Scientist: How does a minibinder grip a helical surface where oily isoleucines and phenylalanines lie among charged lysines? The target is a four helix bundle protein from Bacteroidota.

Target: MTFEFSLKIIALSEELRAIHKYEMASQIFRSGTSIGANIMEAQNAESKADFIYKFKRSAKESDEFHYWLKLCEASDLHPNPSKEVHSELRSISLIISKIISSSKKG

Starting binder: SSASMVEIRIRTLRSLLAEDPDDEPVRNALEFAEIVLDAIEDSEDDDDDDEELTAAIYSFLTSAFDRAVALFRARRQ

Predicted structure:
């Protein structure tokens, strides 16, 4: 669920802030919660084009968030994100991609 | 099942659209459902993660359907 995923992102951001990694915390919070926010906006889309656009925006934020997670994993100065965050990101990204692809078949 | 509940709601939305073909929320909900359900059909159910994700997708669709029905009914009061 994207809402539950966002709650885990908020927790990760707070963990980073607790060890004074404010810049990474900000990027994780913003990009990570935007994934779910764009999907939520798609529920109320005004057209098929708008619906697809919202999912494309979510895909872009998912790619950015993945990059920040990779940096956390590569850095000895940041906590490692949980396996659950990685697994949920993979699942969310896959279905976003499939929804975008499905829209071309119509 | 969740799939059956989605199908029942689609049938309801089609009936409402037939009553008012210009109702945008109902038309949109049906179009979005077709896109999302096609995406699910392209995924095979090989994993437990797929089951949890599929349930989340049906919940997403159900929320969209119920909103469209509510808006339709509010216009008719």
């Amino acid at each position: 669920m994207t809402f539950e995923f966002s709650l885990k992102i908020i927790a990760l951001s707070e963990e980073l802030r607790a060890i004074h990694k404010y810049e990474m915390a900000s990027q994780i919070f913003r990009s990570g919660t935007s994934i779910g926010a764009n999907i939520m906006e798609a529920q109320n889309a005004e057209s098929k084009a708008d619906f697809i656009y919202k999912f494309k925006r979510s895909a872009k934020e998912s790619d950015e968030f993945h990059y920040w997670l990779k940096l956390c994993e590569a850095s000895d100065l940041h906590p490692n994100p949980s396996k659950e965050v990685h697994s949920e990101l993979r699942s969310i990204s896959l279905i976003i991609s499939k929804i975008i692809s499905s829209s071309k078949k119509g | 099942s969740s799939a059956s509940m989605v199908e029942i709601r689609i049938r309801t939305l089609r009936s409402l659209l037939a009553e008012d073909p210009d109702d945008e929320p109902v038309r949109n909900a049906l179009e979005f459902a077709e896109i999302v359900l096609d995406a699910i059909e392209d995924s095979e159910d090989d994993d437990d993660d797929d089951e949890e994700l599929t349930a989340a997708i049906y919940s997403f669709l159900t929320s969209a359907f119920d909103r469209a029905v509510a808006l339709f009914r509010a216009r008719r009061q």

Colleague: It has to cover the hydrophobic patch while accommodating polar neighbors, here using its second and third helices. All structures and changes in binding are predictions, not measurements. Each variant is compared with the template, the best design so far.

Scientist: Binder L53, in helix 3, rests on target S91 and I95. What does L53Y do?

Colleague: The calculation is indifferent, so the template stays. Tyrosine keeps those contacts and reaches target M1, apparently to no advantage.

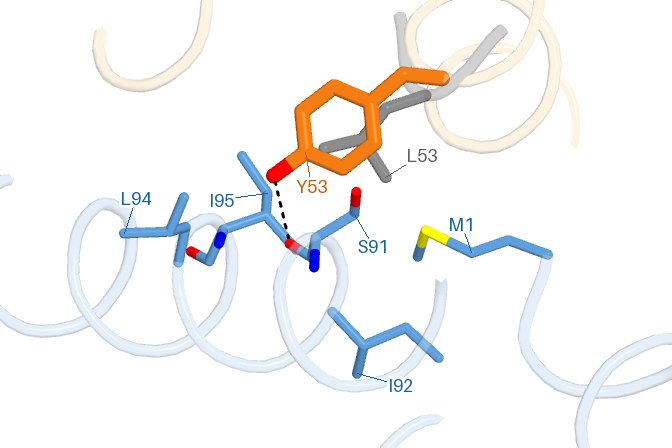
L53Y near target M1, S91 and I95, with the old side chain gray, the new orange and target residues blue. These views use one predicted model apiece and draw its polar contacts as dashes; the text goes by what most predictions agree on, which may be fewer bonds.

Scientist: In helix 2, binder I35 lies against target K48, F51, S102 and S103, and binder A39 against target K98 and I99. What about I35N with A39V?

Colleague: The pair is strongly disfavored, and no reliable bound arrangement emerges. Asparagine may be too polar here, or valine too bulky; their effects can't be separated.

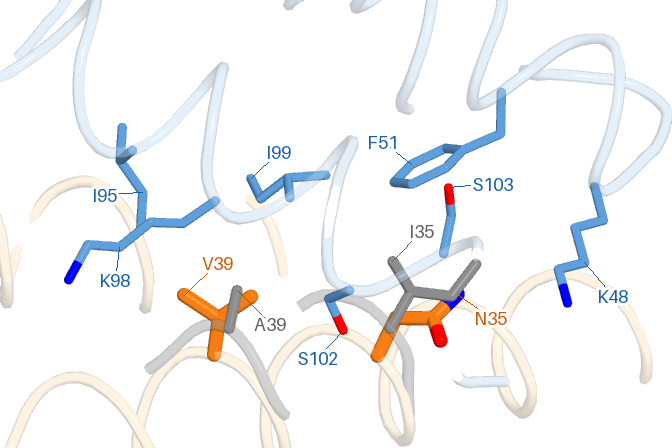
I35N and A39V laid onto the template's pose, near target F51, K98 and I99.

Scientist: Binder S43 touches target K98, while binder F60, in helix 3, contacts target I39, Q43, F51 and F55. Suppose we combine S43W and F60L?

Colleague: That is expected to hurt badly, with the binder's placement again uncertain. Leucine might underfill the ring's space, or tryptophan might crowd the lysine.

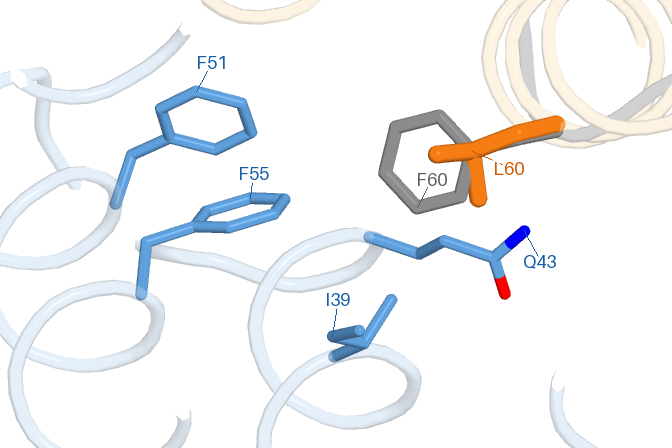
F60L laid onto the template's pose, near target I39, Q43, F51 and F55.

Scientist: And I35T with A64E? Binder A64, in helix 3, only grazes target Q43.

Colleague: Heavily disfavored, with no trustworthy pose. Both variants that make position 35 polar fare poorly, suggesting a need for hydrophobic bulk, though each carries another mutation.

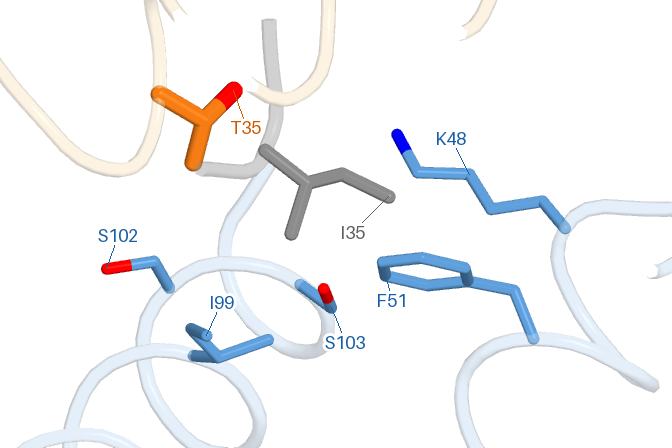
I35T beside target K48, F51, I99 and S102.

Scientist: Binder A56, in helix 3, touches target M1. How does A56D fare?

Colleague: No real change is expected. Aspartate still meets M1, and this spot may be exposed enough to tolerate charge.

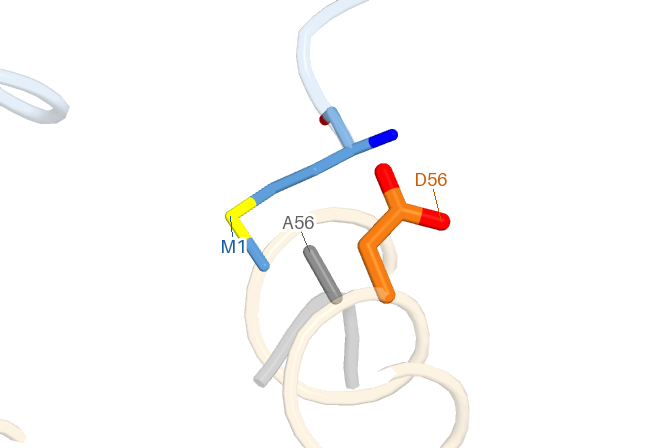
A56D beside target M1.

Scientist: Binder F32, in helix 2, sits against target A45, S47 and F51. What about F32I?

Colleague: It is strongly favored by the calculation and becomes the template. Isoleucine keeps only F51, but the binder shifts. Its N28 now nestles against target E46 and S47, and its I35 reaches target I52 while losing a backbone hydrogen bond to target S102. An unfavorable pairing of binder E52 with target E4 also disappears. Plausibly the smaller side chain lets the helices seat better.

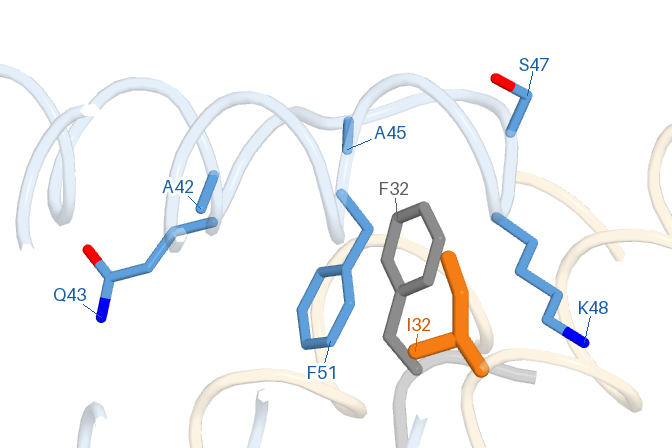
F32I near target A45, S47 and F51.

Scientist: Back to binder S43, in helix 2 against target K98. What of S43V?

Colleague: It is expected to help, and is carried forward. Valine keeps that contact, and binder D42 now touches K98 too. Valine's methyl groups probably suit the lysine's hydrocarbon stem.

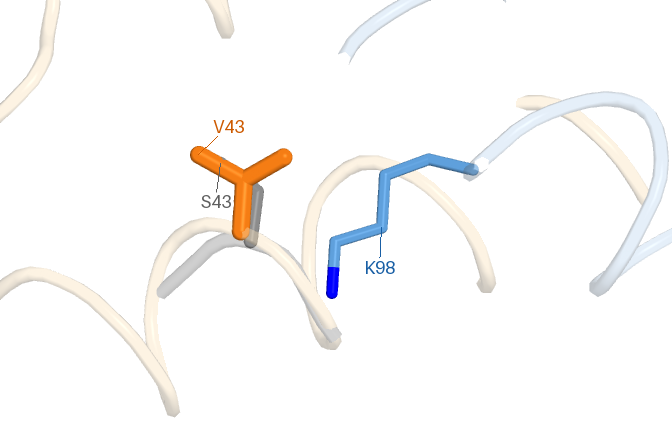
S43V beside target K98.

Scientist: Binder A55, in helix 3, has no lasting target contact. Does A55R matter?

Colleague: The prediction hardly moves. Arginine finds no steady partner either.

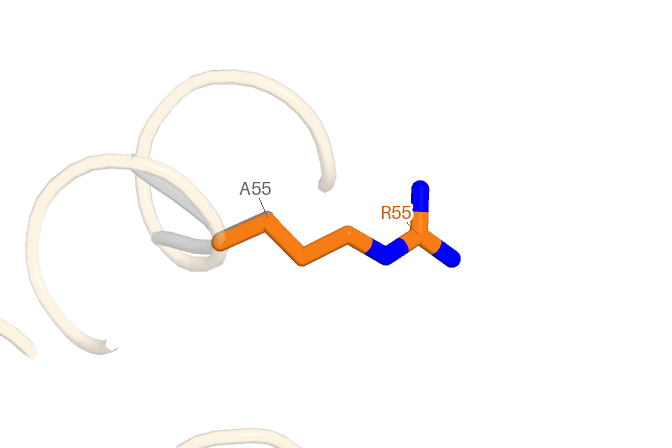
A55R, with no target residue close enough to draw.

Scientist: Along that helix, binder S63 brushes target Q43 and N44. What about S63P?

Colleague: It comes out neutral. Proline settles against Q43. It usually strains helices, and the contacts don't explain the tolerance here.

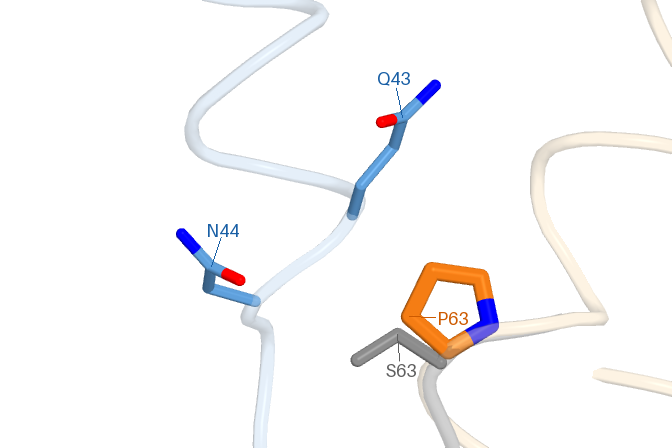
S63P near target Q43 and N44.

Scientist: Binder F60 now touches target I95 and I99 as well as I39, Q43, F51 and F55. And F60W?

Colleague: The calculation disfavors it. Tryptophan loses target F51, as does binder I35. The larger ring likely disturbs the fit around that central residue.

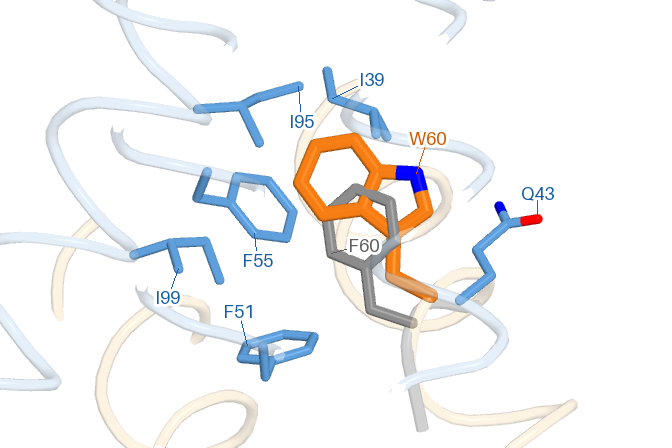
F60W among target I39, Q43, F51, F55, I95 and I99.

Scientist: Binder D38, in helix 2, forms a hydrogen bond with target S102 and a salt bridge with target K105. Binder A56 now only skims target M1 and I95. What happens with D38L plus A56G?

Colleague: Together they are expected to hurt. Leucine loses both polar links and makes only glancing contact, while glycine loses M1. Leucine may suit this polar edge poorly, or glycine may loosen helix 3.

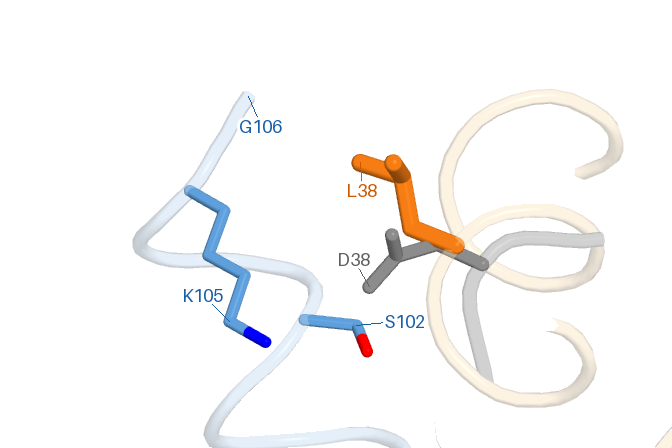
D38L near target S102, K105 and G106.

Scientist: Binder D42, in helix 2, leans on target K98, and binder L53 on target S91, L94 and I95. How about D42S with L53I?

Colleague: The combination is favored, and both enter the template. Serine hydrogen-bonds to K98, isoleucine keeps S91 and I95, and binder I32 gains target S47. The hydrogen bond or isoleucine's shape could be responsible; neither is isolated.

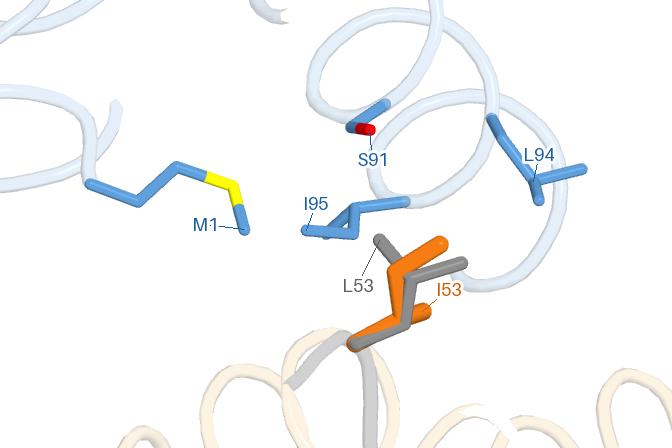
L53I near target M1, S91, L94 and I95.

Scientist: Binder D48 sits in a loop without steady target contact. What about D48E?

Colleague: No difference is expected. Glutamate keeps the charge and likewise finds no partner.

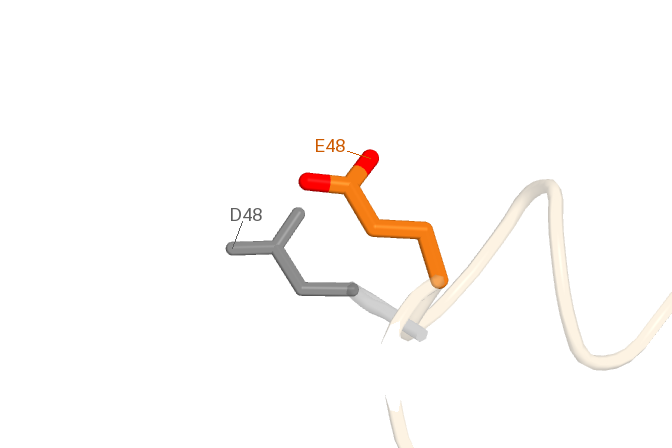
D48E, with no target residue close enough to draw.

Scientist: Binder E19 in helix 1 and L61 in helix 3 also lack stable target contacts. What do E19R and L61G do together?

Colleague: The calculation calls it about even. Neither engages the target, although binder S59 gains a hydrogen bond to target Q43. That says little about whether the fold tolerates glycine.

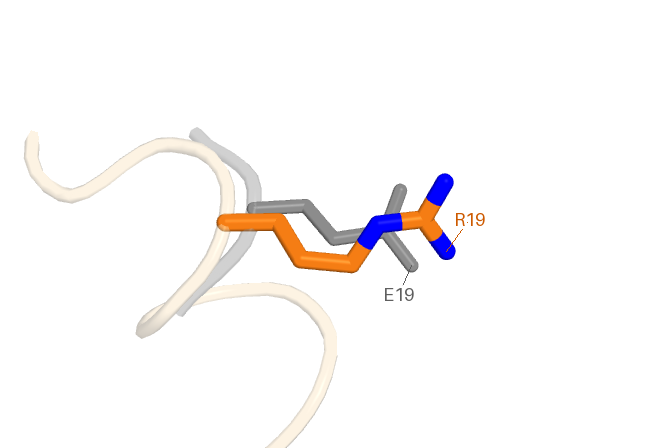
E19R, with no target residue close enough to draw.

Scientist: And S2H, where the binder's serine begins helix 1, off the interface?

Colleague: Predicted binding is essentially unchanged. Histidine also stays clear of the target.

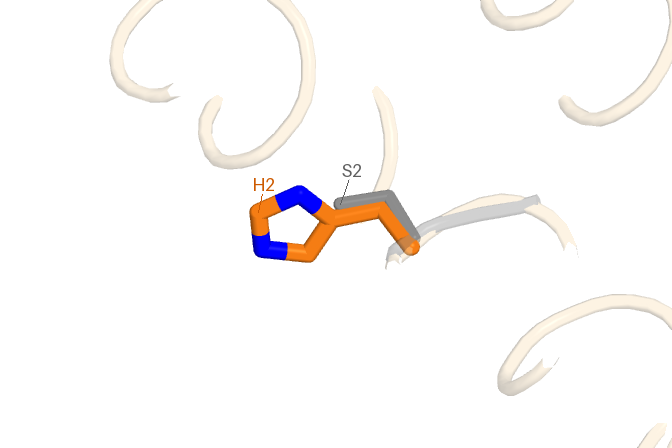
S2H, with no target residue close enough to draw.

Scientist: Binder D38 still links to target S102 and K105. What does D38A do?

Colleague: It is neither favored nor disfavored. Alanine only grazes S102, so the hydrogen bond and salt bridge seem dispensable, perhaps because water competes for them. The earlier D38L and A56G penalty therefore more likely reflects leucine's bulk or the glycine.

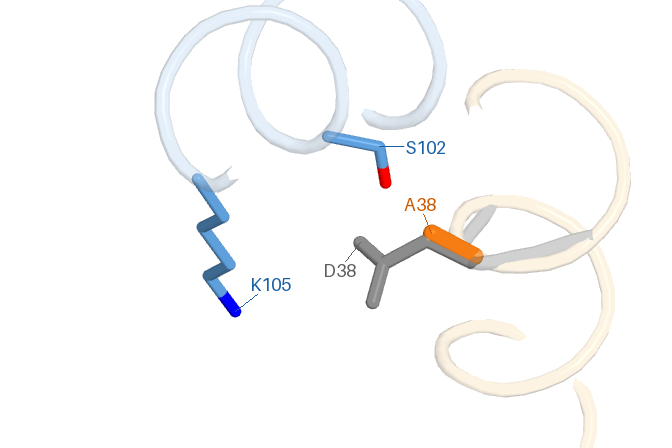
D38A near target S102 and K105.

Scientist: Binder E31, in helix 2, lies against target K48. What about E31K?

Colleague: That is expected to make little difference. The lysine still rests on K48, suggesting that charge matters little in this contact.

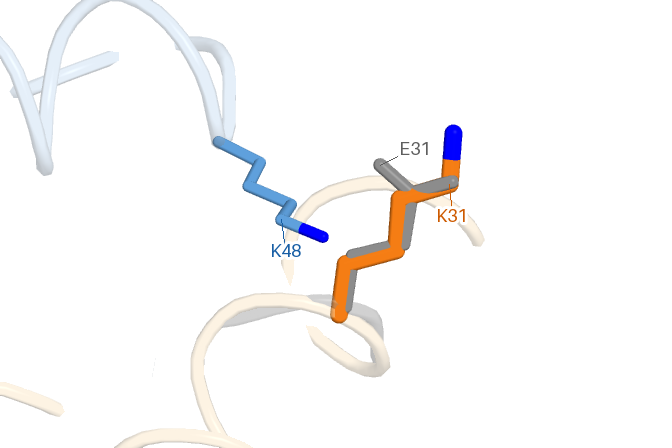
E31K beside target K48.

Scientist: Which design comes out best overall?

Colleague: The template carrying F32I, D42S, S43V and L53I, which is strongly favored over the start and has a confidently predicted interface.

Final binder: SSASMVEIRIRTLRSLLAEDPDDEPVRNALEIAEIVLDAIESVEDDDDDDEEITAAIYSFLTSAFDRAVALFRARRQ

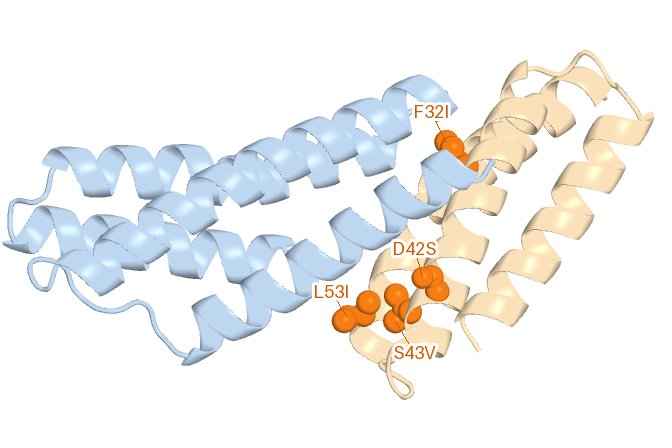
The final complex, target pale blue and binder pale orange, with side chains that differ from the start as orange spheres.

Scientist: So what does this target want from a binder?

Colleague: The predictions favor well-fitted hydrophobic side chains around target F51, I95 and I99. On the binder, that means isoleucine rather than phenylalanine at 32, and keeping I35 and F60, with I53 and I57 covering target I95. Around target K98 they favor binder V43 and, with credit shared with I53, S42. Binder N28 and R67 hydrogen-bond to the backbone of the target's loop, though their importance is untested.

They argue against tryptophan at binder position 60 and, less certainly because those mutations come paired, against leucine there, polar residues at 35, or combining D38L with A56G. Charge at 31, 38 and 56 appears to matter little. The largest predicted gain comes from a smaller side chain, so fit seems to count for more here than size.